# Swaps in a minibinder against Phytophthora ramorum glutaredoxin

The binder covers a mixed surface on glutaredoxin from Phytophthora ramorum: a loop bearing glutamine, tryptophan and proline, a short strand beside it, and a helical stretch where acidic and nonpolar side chains mingle. The binder has 64 residues, forming two helices and an aspartate-rich tail.

Target sequence: EILKMIESHVQTYPVMLYMKGTPSAPQCGFSMQVVRILHAQGVSFDSVNVLDHPEIREGVKEFSQWPTIPQLYVKGEFVGGCDIITDMSKSGELAELLAE

Starting binder: RRFLSLEELKAFHRRLFLRRLRRSPNPRSRRRYIRIFLRIMRSLERYFRRRRRNRDDDDDDDDD

Predicted complex (target, then binder):
């Protein structure tokens, strides 16, 4: 089931990004922004291109109860989308979360 | 079909936030999660305001 697969992904990979496109070729400005922020943090992360996987695109919204893409997960916990990650980057909170 | 309302989504994320708080006894982490929780509330309110205005069913709406 798709929700079990999403659970497995976020529990397996310490930093997981559900996005439109790939880190090398983002296909939405919001997804590109999160990728840029993560690259600036120097942190390794895994990603899923939801444009290639409509079931995951819809499933991740149900999993997190969050209606938009991108979605960032850290250590199995939903953190936020583009607006939240941008604010956390500016405040230094994202760096603290990622260093833990 | 039943669709989650703004209030139901806020309640869901409040429960998630409280679980995170119990699992993160570190005062710095707790303050961080409080701030994240408040950002989540604000973002959900903005999302529903835009959705009501636009009546858009397309899931490509990633407005921050």
């Amino acid at each position: 089931e798709i929700l079990k697969m999403i659970e497995s992904h976020v529990q397996t990979y310490p930093v997981m990004l559900y996005m439109k496109g790939t880190p090398s070729a983002p296909q939405c400005g919001f997804s590109m922004q999160v990728v840029r922020i993560l690259h600036a943090q120097g942190v390794s992360f895994d990603s899923v291109n939801v444009l290639d996987h409509p079931e995951i695109r819809e499933g991740v919204k149900e999993f997190s109860q969050w209606p938009t893409i991108p979605q960032l997960y850290v250590k199995g916990e939903f953190v936020g989308g583009c607006d939240i990650i941008t604010d956390m980057s500016k405040s230094g909170e994202l760096a603290e979360l990622l260093a833990e | 079909r039943r669709f989650l309302s703004l209030e139901e989504l806020k309640a869901f994320h409040r429960r998630l936030f409280l679980r995170r708080l119990r699992r993160s006894p570190n005062p710095r982490s707790r303050r961080r999660y409080i701030r994240i929780f408040l950002r989540i509330m604000r973002s959900l309110e903005r999302y529903f305001r835009r959705r009501r205005r636009n009546r858009d069913d397309d899931d490509d709406d990633d407005d921050d």

All structures and binding changes here come from computation, not measurement. Each candidate carries swaps in the binder and is compared with the reference, the best design up to that point.

## Arg2→Asn and Arg32→Val

Arg2 has no steady contact, while Arg32, in the second helix, rests on target Glu93 and Leu97 and forms salt bridges with Glu96 and Glu100. Carrying both swaps, the binder is predicted to interact more strongly, and this candidate becomes the reference.

Asn2 stays free, and Val32 lies against target Glu93 and Glu96. Binder Tyr33 gains a hydrogen bond to target Glu100. Arg32's salt bridges appear dispensable, though neither swap can be credited alone.

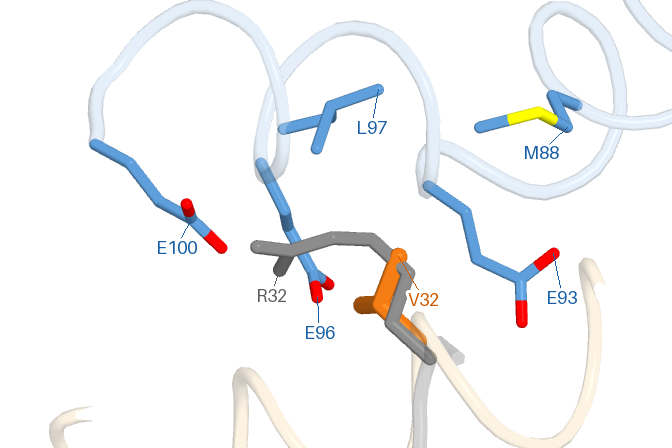
Arg32→Val near target Glu93, Glu96 and Glu100, with the old side chain gray, the new one orange and target residues blue. Only one of the repeated predictions is pictured each time, with dashes for its possible hydrogen bonds; a bond that most other predictions lack is treated as absent in the text.

## Arg1→Pro and Ile36→Leu

Arg1 makes no lasting contact, and Ile36, in the second helix, touches target Met88. The predicted call on this pair is better, and both swaps carry forward.

Pro1 has no steady partner in this model, while Leu36 reaches target Val79. Leucine's different branching may suit this nonpolar patch, but its effect is not separated from proline's.

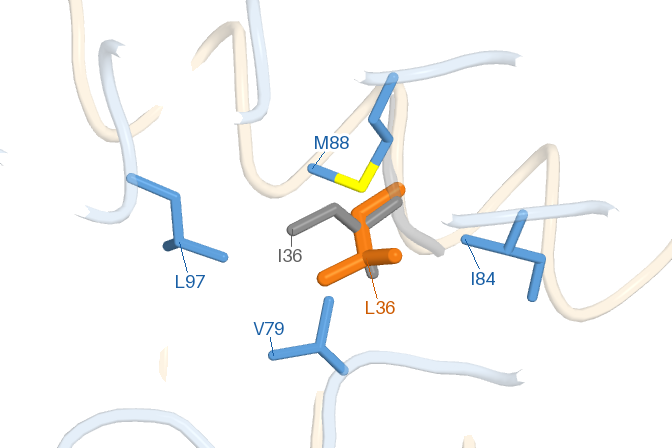
Ile36→Leu with target Val79, Ile84, Met88 and Leu97.

## His13→Asn and Arg28→Glu

His13, in the first helix, hydrogen-bonds to the backbone of target Ser64 and Gln65 and leans on Phe78. Arg28, in the second, touches target Glu96. As a result of these swaps, much predicted affinity is lost, and the reference stays.

The model cannot place this binder with confidence, so its contacts are unknown. Asparagine may be too short to preserve histidine's bonds, and glutamate may repel target Glu96. Either or both could be responsible.

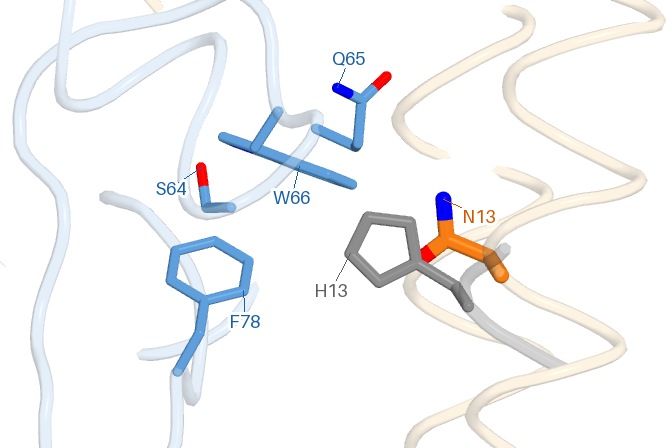
His13→Asn with target Ser64, Gln65, Trp66 and Phe78.

## Asn2→Trp

Asn2, in the opening loop, only grazes target Glu58. After the swap, predicted affinity is about the same, so Asn2 stays.

Trp2 hydrogen-bonds to target Glu58 and lies against Lys61, Glu62 and Pro67, while binder Leu4 leaves target Gln65. Added contact at this probably flexible end brings no evident benefit.

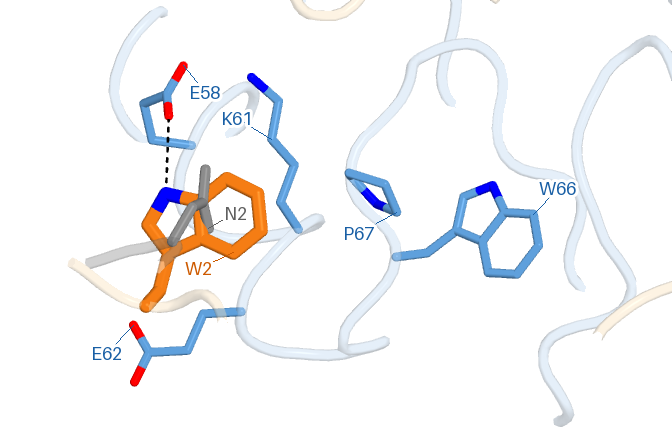
Asn2→Trp with target Glu58, Lys61, Glu62 and Pro67.

## Phe12→Met

Phe12, in the first helix, rests against target Gln65. Following the swap, the complex is predicted to be less stable, and Phe12 is retained.

Met12 still touches target Gln65, though binder Leu4 no longer does. A flat, rigid ring may support the glutamine better than a flexible chain.

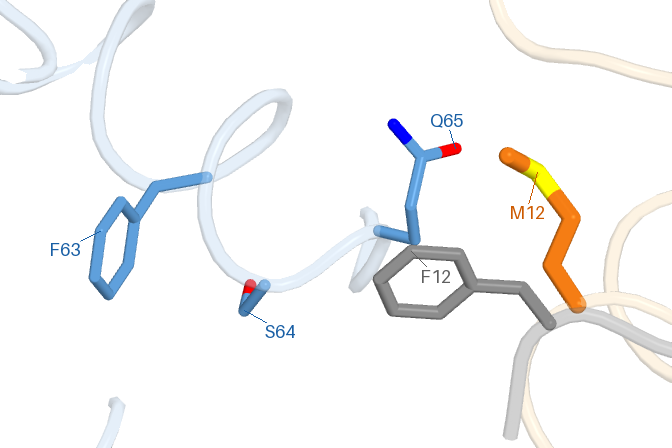
Phe12→Met with target Phe63, Ser64 and Gln65.

## Ile40→Gln

Ile40, in the second helix, sits against target Trp66 and Ile84. Carrying glutamine here, the binder forms a stronger predicted interaction, and this candidate becomes the reference.

Gln40 keeps both contacts and adds a hydrogen bond to the backbone of target Val79. Binder His13, Leu36 and Leu44 also gain contacts with target Trp66, Met88 and Pro67, respectively. Glutamine probably suits the site because its methylene groups meet the nonpolar side chains while its amide satisfies the strand's backbone.

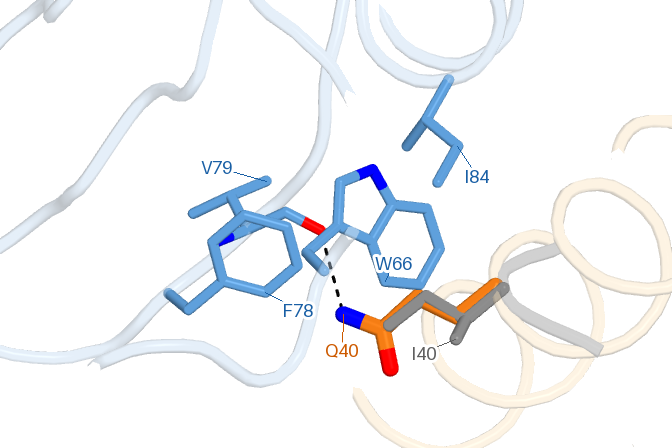
Ile40→Gln with target Trp66, Phe78, Val79 and Ile84.

## Phe12→Tyr and Asp63→Ala

Phe12 contacts target Gln65, while Asp63, in the tail, forms a salt bridge with target Lys20 and touches Phe30. The predicted call is no real difference, and neither swap is kept.

Tyr12 holds the glutamine contact, consistent with a preference for a ring. Ala63 still touches target Phe30, and binder Asp61 pairs with target Lys20 and Arg57, perhaps replacing the lost bridge.

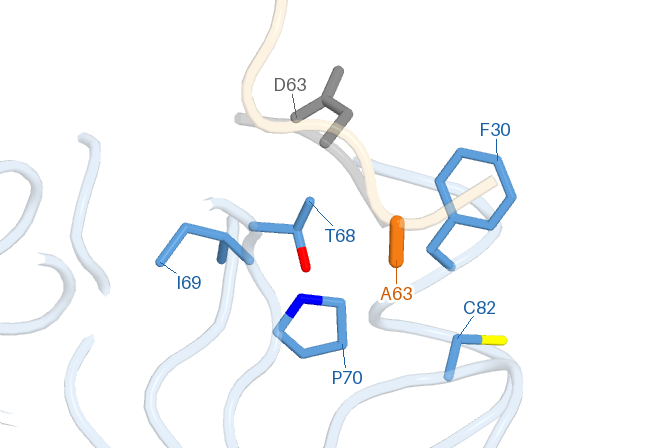
Asp63→Ala near target Phe30, Thr68 and Ile69, with the old binder laid onto the new pose.

## Phe12→Tyr and Asp64→Pro

Phe12 lies on target Gln65. The terminal Asp64 touches target Thr68, makes a backbone hydrogen bond with Ile69 and sits near the like-charged Asp83. As a result of the swaps, predicted affinity is neither clearly gained nor lost, so the reference stands.

Tyr12 again meets target Gln65, and Pro64 moves to target Phe30. Relief of charge repulsion may offset the lost backbone bond.

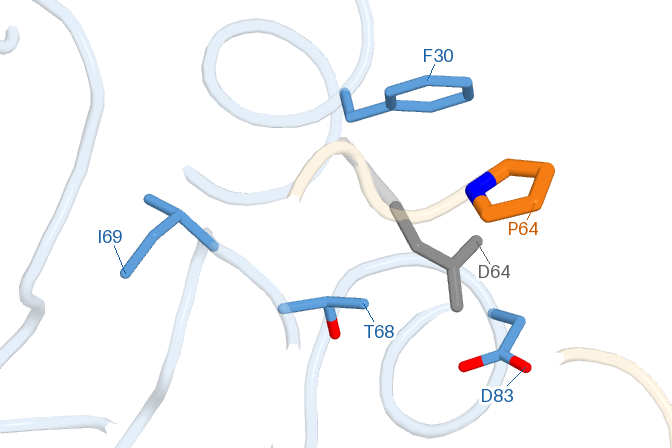
Asp64→Pro with target Phe30, Thr68, Ile69 and Asp83.

## Phe3→Leu

In the reference, Phe3 of the opening loop touches target Lys61, Trp66 and Pro67. After the swap, predicted affinity is essentially unchanged, and Phe3 stays.

Leu3 holds no steady contact, which suggests that the ring's packing here contributes little.

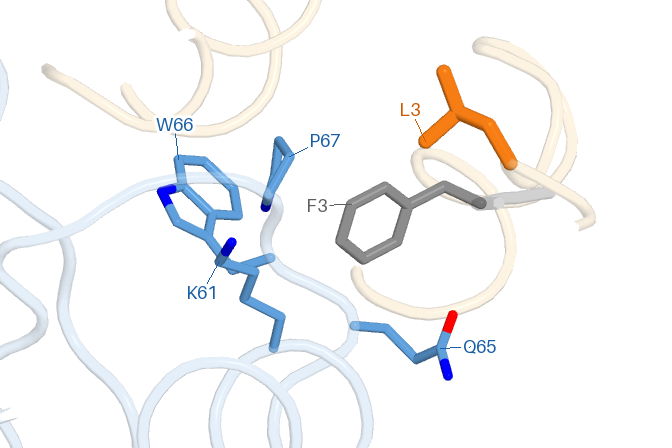
Phe3→Leu with target Lys61, Gln65, Trp66 and Pro67.

## Arg20→Val and Arg23→Tyr

Both arginines reach from the first helix to target Glu77, Arg20 resting against it and Arg23 forming a salt bridge. Following these swaps, the modelled complex is less stable, and both are dropped.

Val20 scarcely reaches target Glu77, and Tyr23 has no steady partner. Losing positive charge beside this acid is a likely cause, though the two positions are not tested separately.

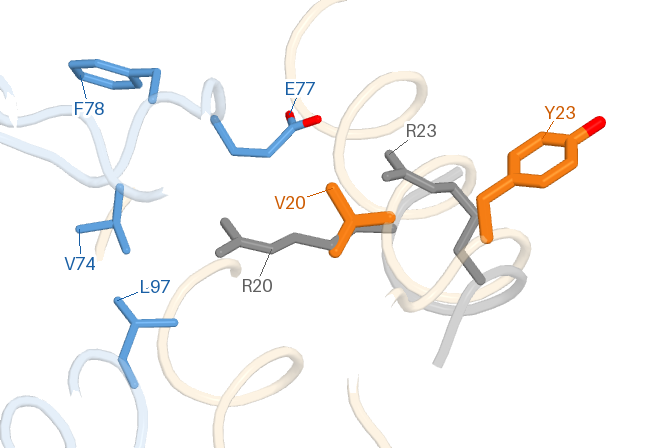
Arg20→Val and Arg23→Tyr with target Glu77 and Phe78.

## Tyr33→Leu and Asp64→Glu

Tyr33, in the second helix, touches target Leu97 and hydrogen-bonds to Glu100, while Asp64 meets target Thr68 and Ile69. Carrying both swaps, the binder roughly matches the reference in predicted strength, and neither is adopted.

Leu33 loses steady contact, and Glu64 only brushes target Phe30, Cys82 and Asp83. Neither original side chain seems essential.

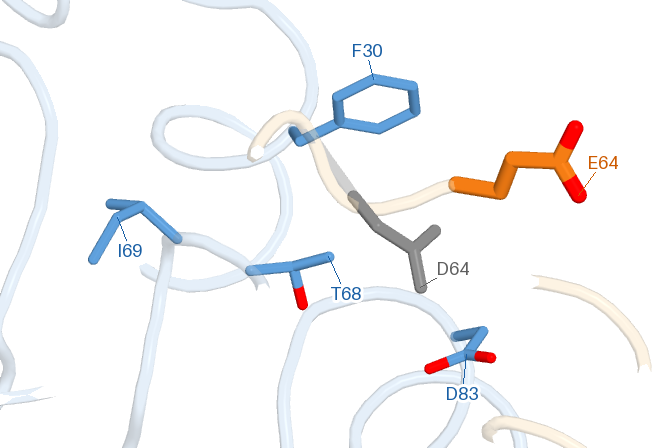
Asp64→Glu with target Phe30, Thr68, Ile69 and Asp83.

## Asp64→His

Asp64 bonds to the backbone of target Ile69, with its charge close to Asp83. The predicted call for histidine is no appreciable difference, so Asp64 remains.

His64 keeps that bond, adds a backbone bond with target Cys82 and hydrogen-bonds to Asp83. The chemistry looks more favorable, and the contacts do not explain the flat result.

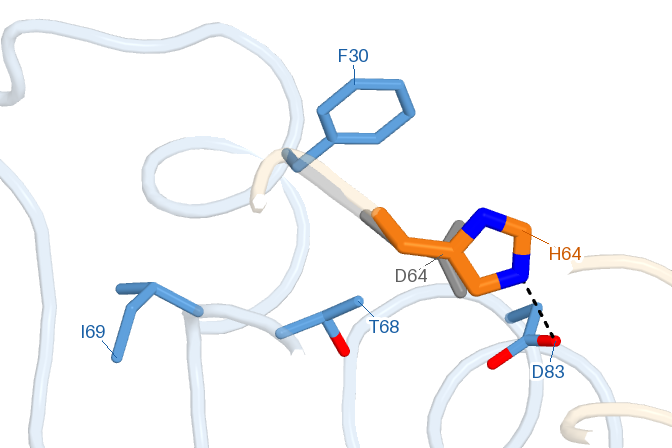
Asp64→His with target Phe30, Thr68, Ile69 and Asp83.

## Asp63→Ala

Asp63 pairs with target Lys20 and touches Phe30. As a result of this swap alone, predicted affinity hardly moves, and the reference is unchanged.

Ala63 stays on target Phe30 and takes over the backbone bond to Ile69 from binder Asp62. Binder Asp61 again pairs with target Lys20 and Arg57, so neighboring aspartates appear able to cover for one another.

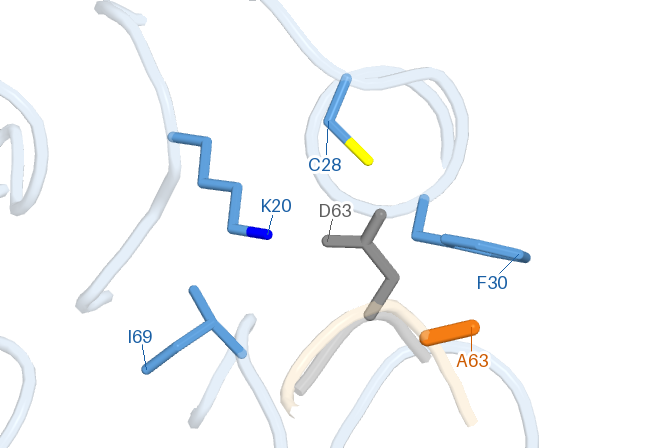
Asp63→Ala with target Lys20, Cys28, Phe30 and Ile69.

## Asp64→Pro

Asp64 lies along target Thr68 and Ile69. After the swap to proline alone, computed affinity is about level, and the swap is set aside.

Pro64 touches target Phe30 and makes a backbone bond with Asp83, while binder Asp61 bonds to the backbone of target Ile69. The tail seems to shift among comparable arrangements.

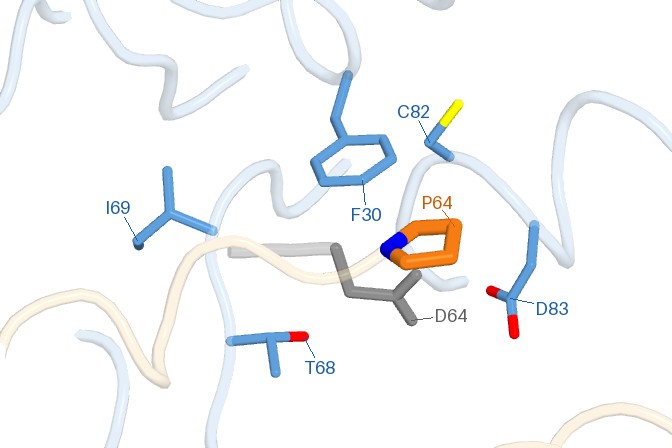
Asp64→Pro with target Phe30, Ile69, Cys82 and Asp83.

## Phe3→Leu and Asp64→Pro

Phe3 meets target Lys61, Trp66 and Pro67, and Asp64 meets target Thr68 and Ile69. Following both swaps, the complex is predicted to be about equally stable, and neither carries forward.

Leu3 just skims target Pro67, and Pro64 rests on target Phe30. The result agrees with each swap alone, suggesting that both ends are tolerant.

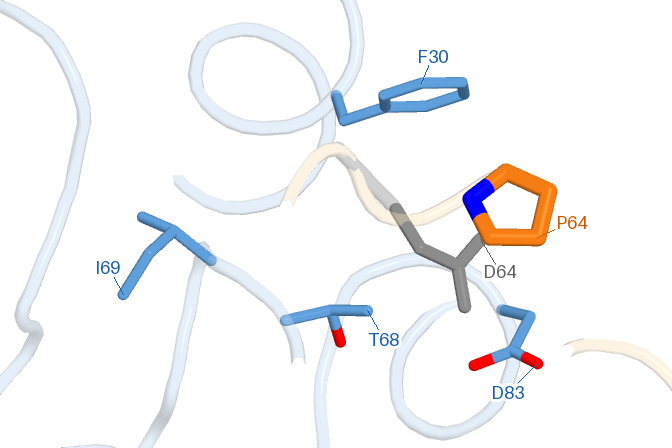
Asp64→Pro with target Phe30, Thr68, Ile69 and Asp83.

## Leu9→Met and Asp64→Pro

Leu9, in the first helix, touches target Gln65, while Asp64 contacts target Thr68 and Ile69. Carrying this pair, the binder has a predicted interaction comparable to that of the reference, which stays.

Met9 lightly touches target Gln65 and Pro67, and Pro64 grazes target Phe30 and Asp83. Binder Phe12 gains contact with target Ser64, possibly making up for the looser fit at position 9.

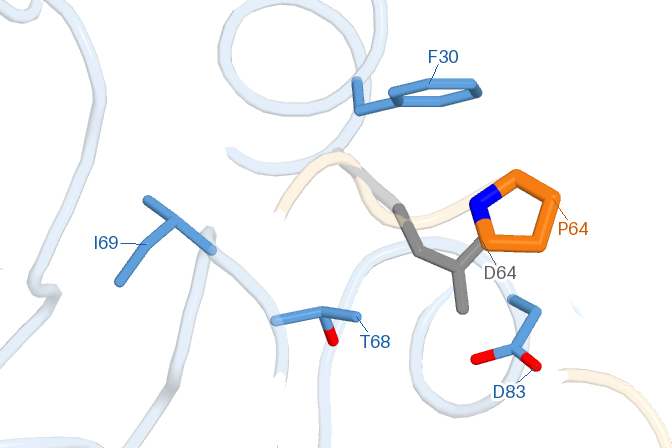
Asp64→Pro with target Phe30, Thr68, Ile69 and Asp83.

## Arg19→Trp and Arg31→Asn

Neither Arg19, in the first helix, nor Arg31, in the second, has a steady target contact. The predicted call is worse, and both arginines stay.

The new residues also make no steady contact, but binder Arg28 leaves target Glu96 and binder Tyr33 leaves target Glu100. The effect is probably indirect, perhaps through shifted helices or less positive charge near an acidic surface.

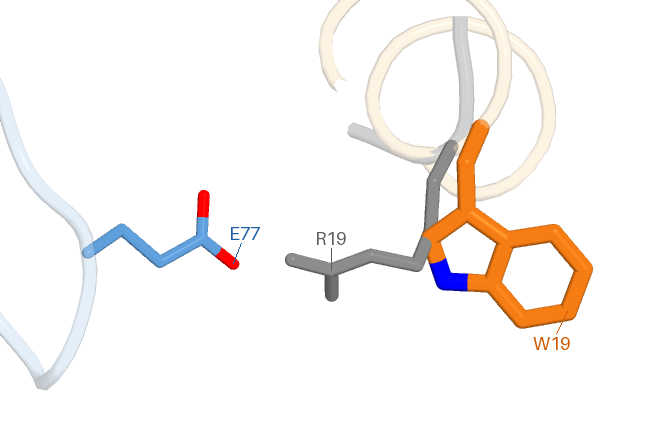
Arg19→Trp with target Glu77.

## The best design and what the target favors

The best design combines Arg1→Pro, Arg2→Asn, Arg32→Val, Ile36→Leu and Ile40→Gln. It is predicted to bind far better than the start, with a confidently modelled interface.

Best binder: PNFLSLEELKAFHRRLFLRRLRRSPNPRSRRVYIRLFLRQMRSLERYFRRRRRNRDDDDDDDDD

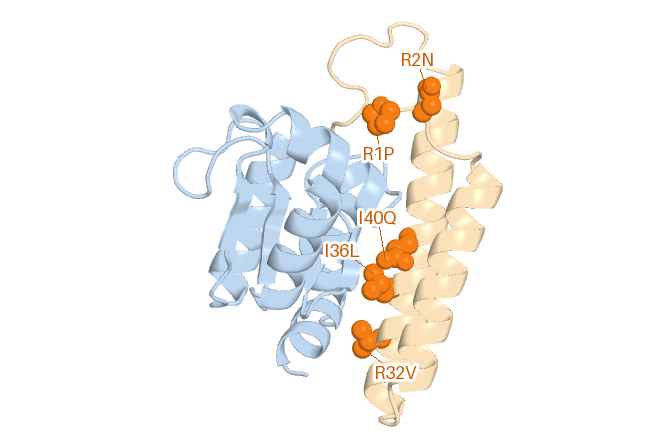
The final complex, with the target pale blue, the binder pale orange and side chains that differ from the start as orange spheres.

The predictions favor a second helix that covers the target's nonpolar patch while satisfying its backbone. The clearest case is binder Gln40, which lies on target Trp66 and Ile84 and bonds to Val79. Leu36 and Val32 supply nearby packing, though each arrives with another swap. Binder Arg28, Arg35, Arg39 and Arg46 complement target Glu96, Glu93, Asp87 and Asp83 around this patch.

On the first helix, the predictions favor an aromatic ring at position 12 against target Gln65, His13 bonded to that loop's backbone, and arginines at 20 and 23 beside target Glu77. They disfavor methionine at 12 and the paired replacements at 13 and 28, 20 and 23, and 19 and 31, each of which removes positive charge. The swaps tried at positions 3, 63 and 64 make little predicted difference, as does tryptophan at 2, so extra contacts at the binder's ends appear to offer little.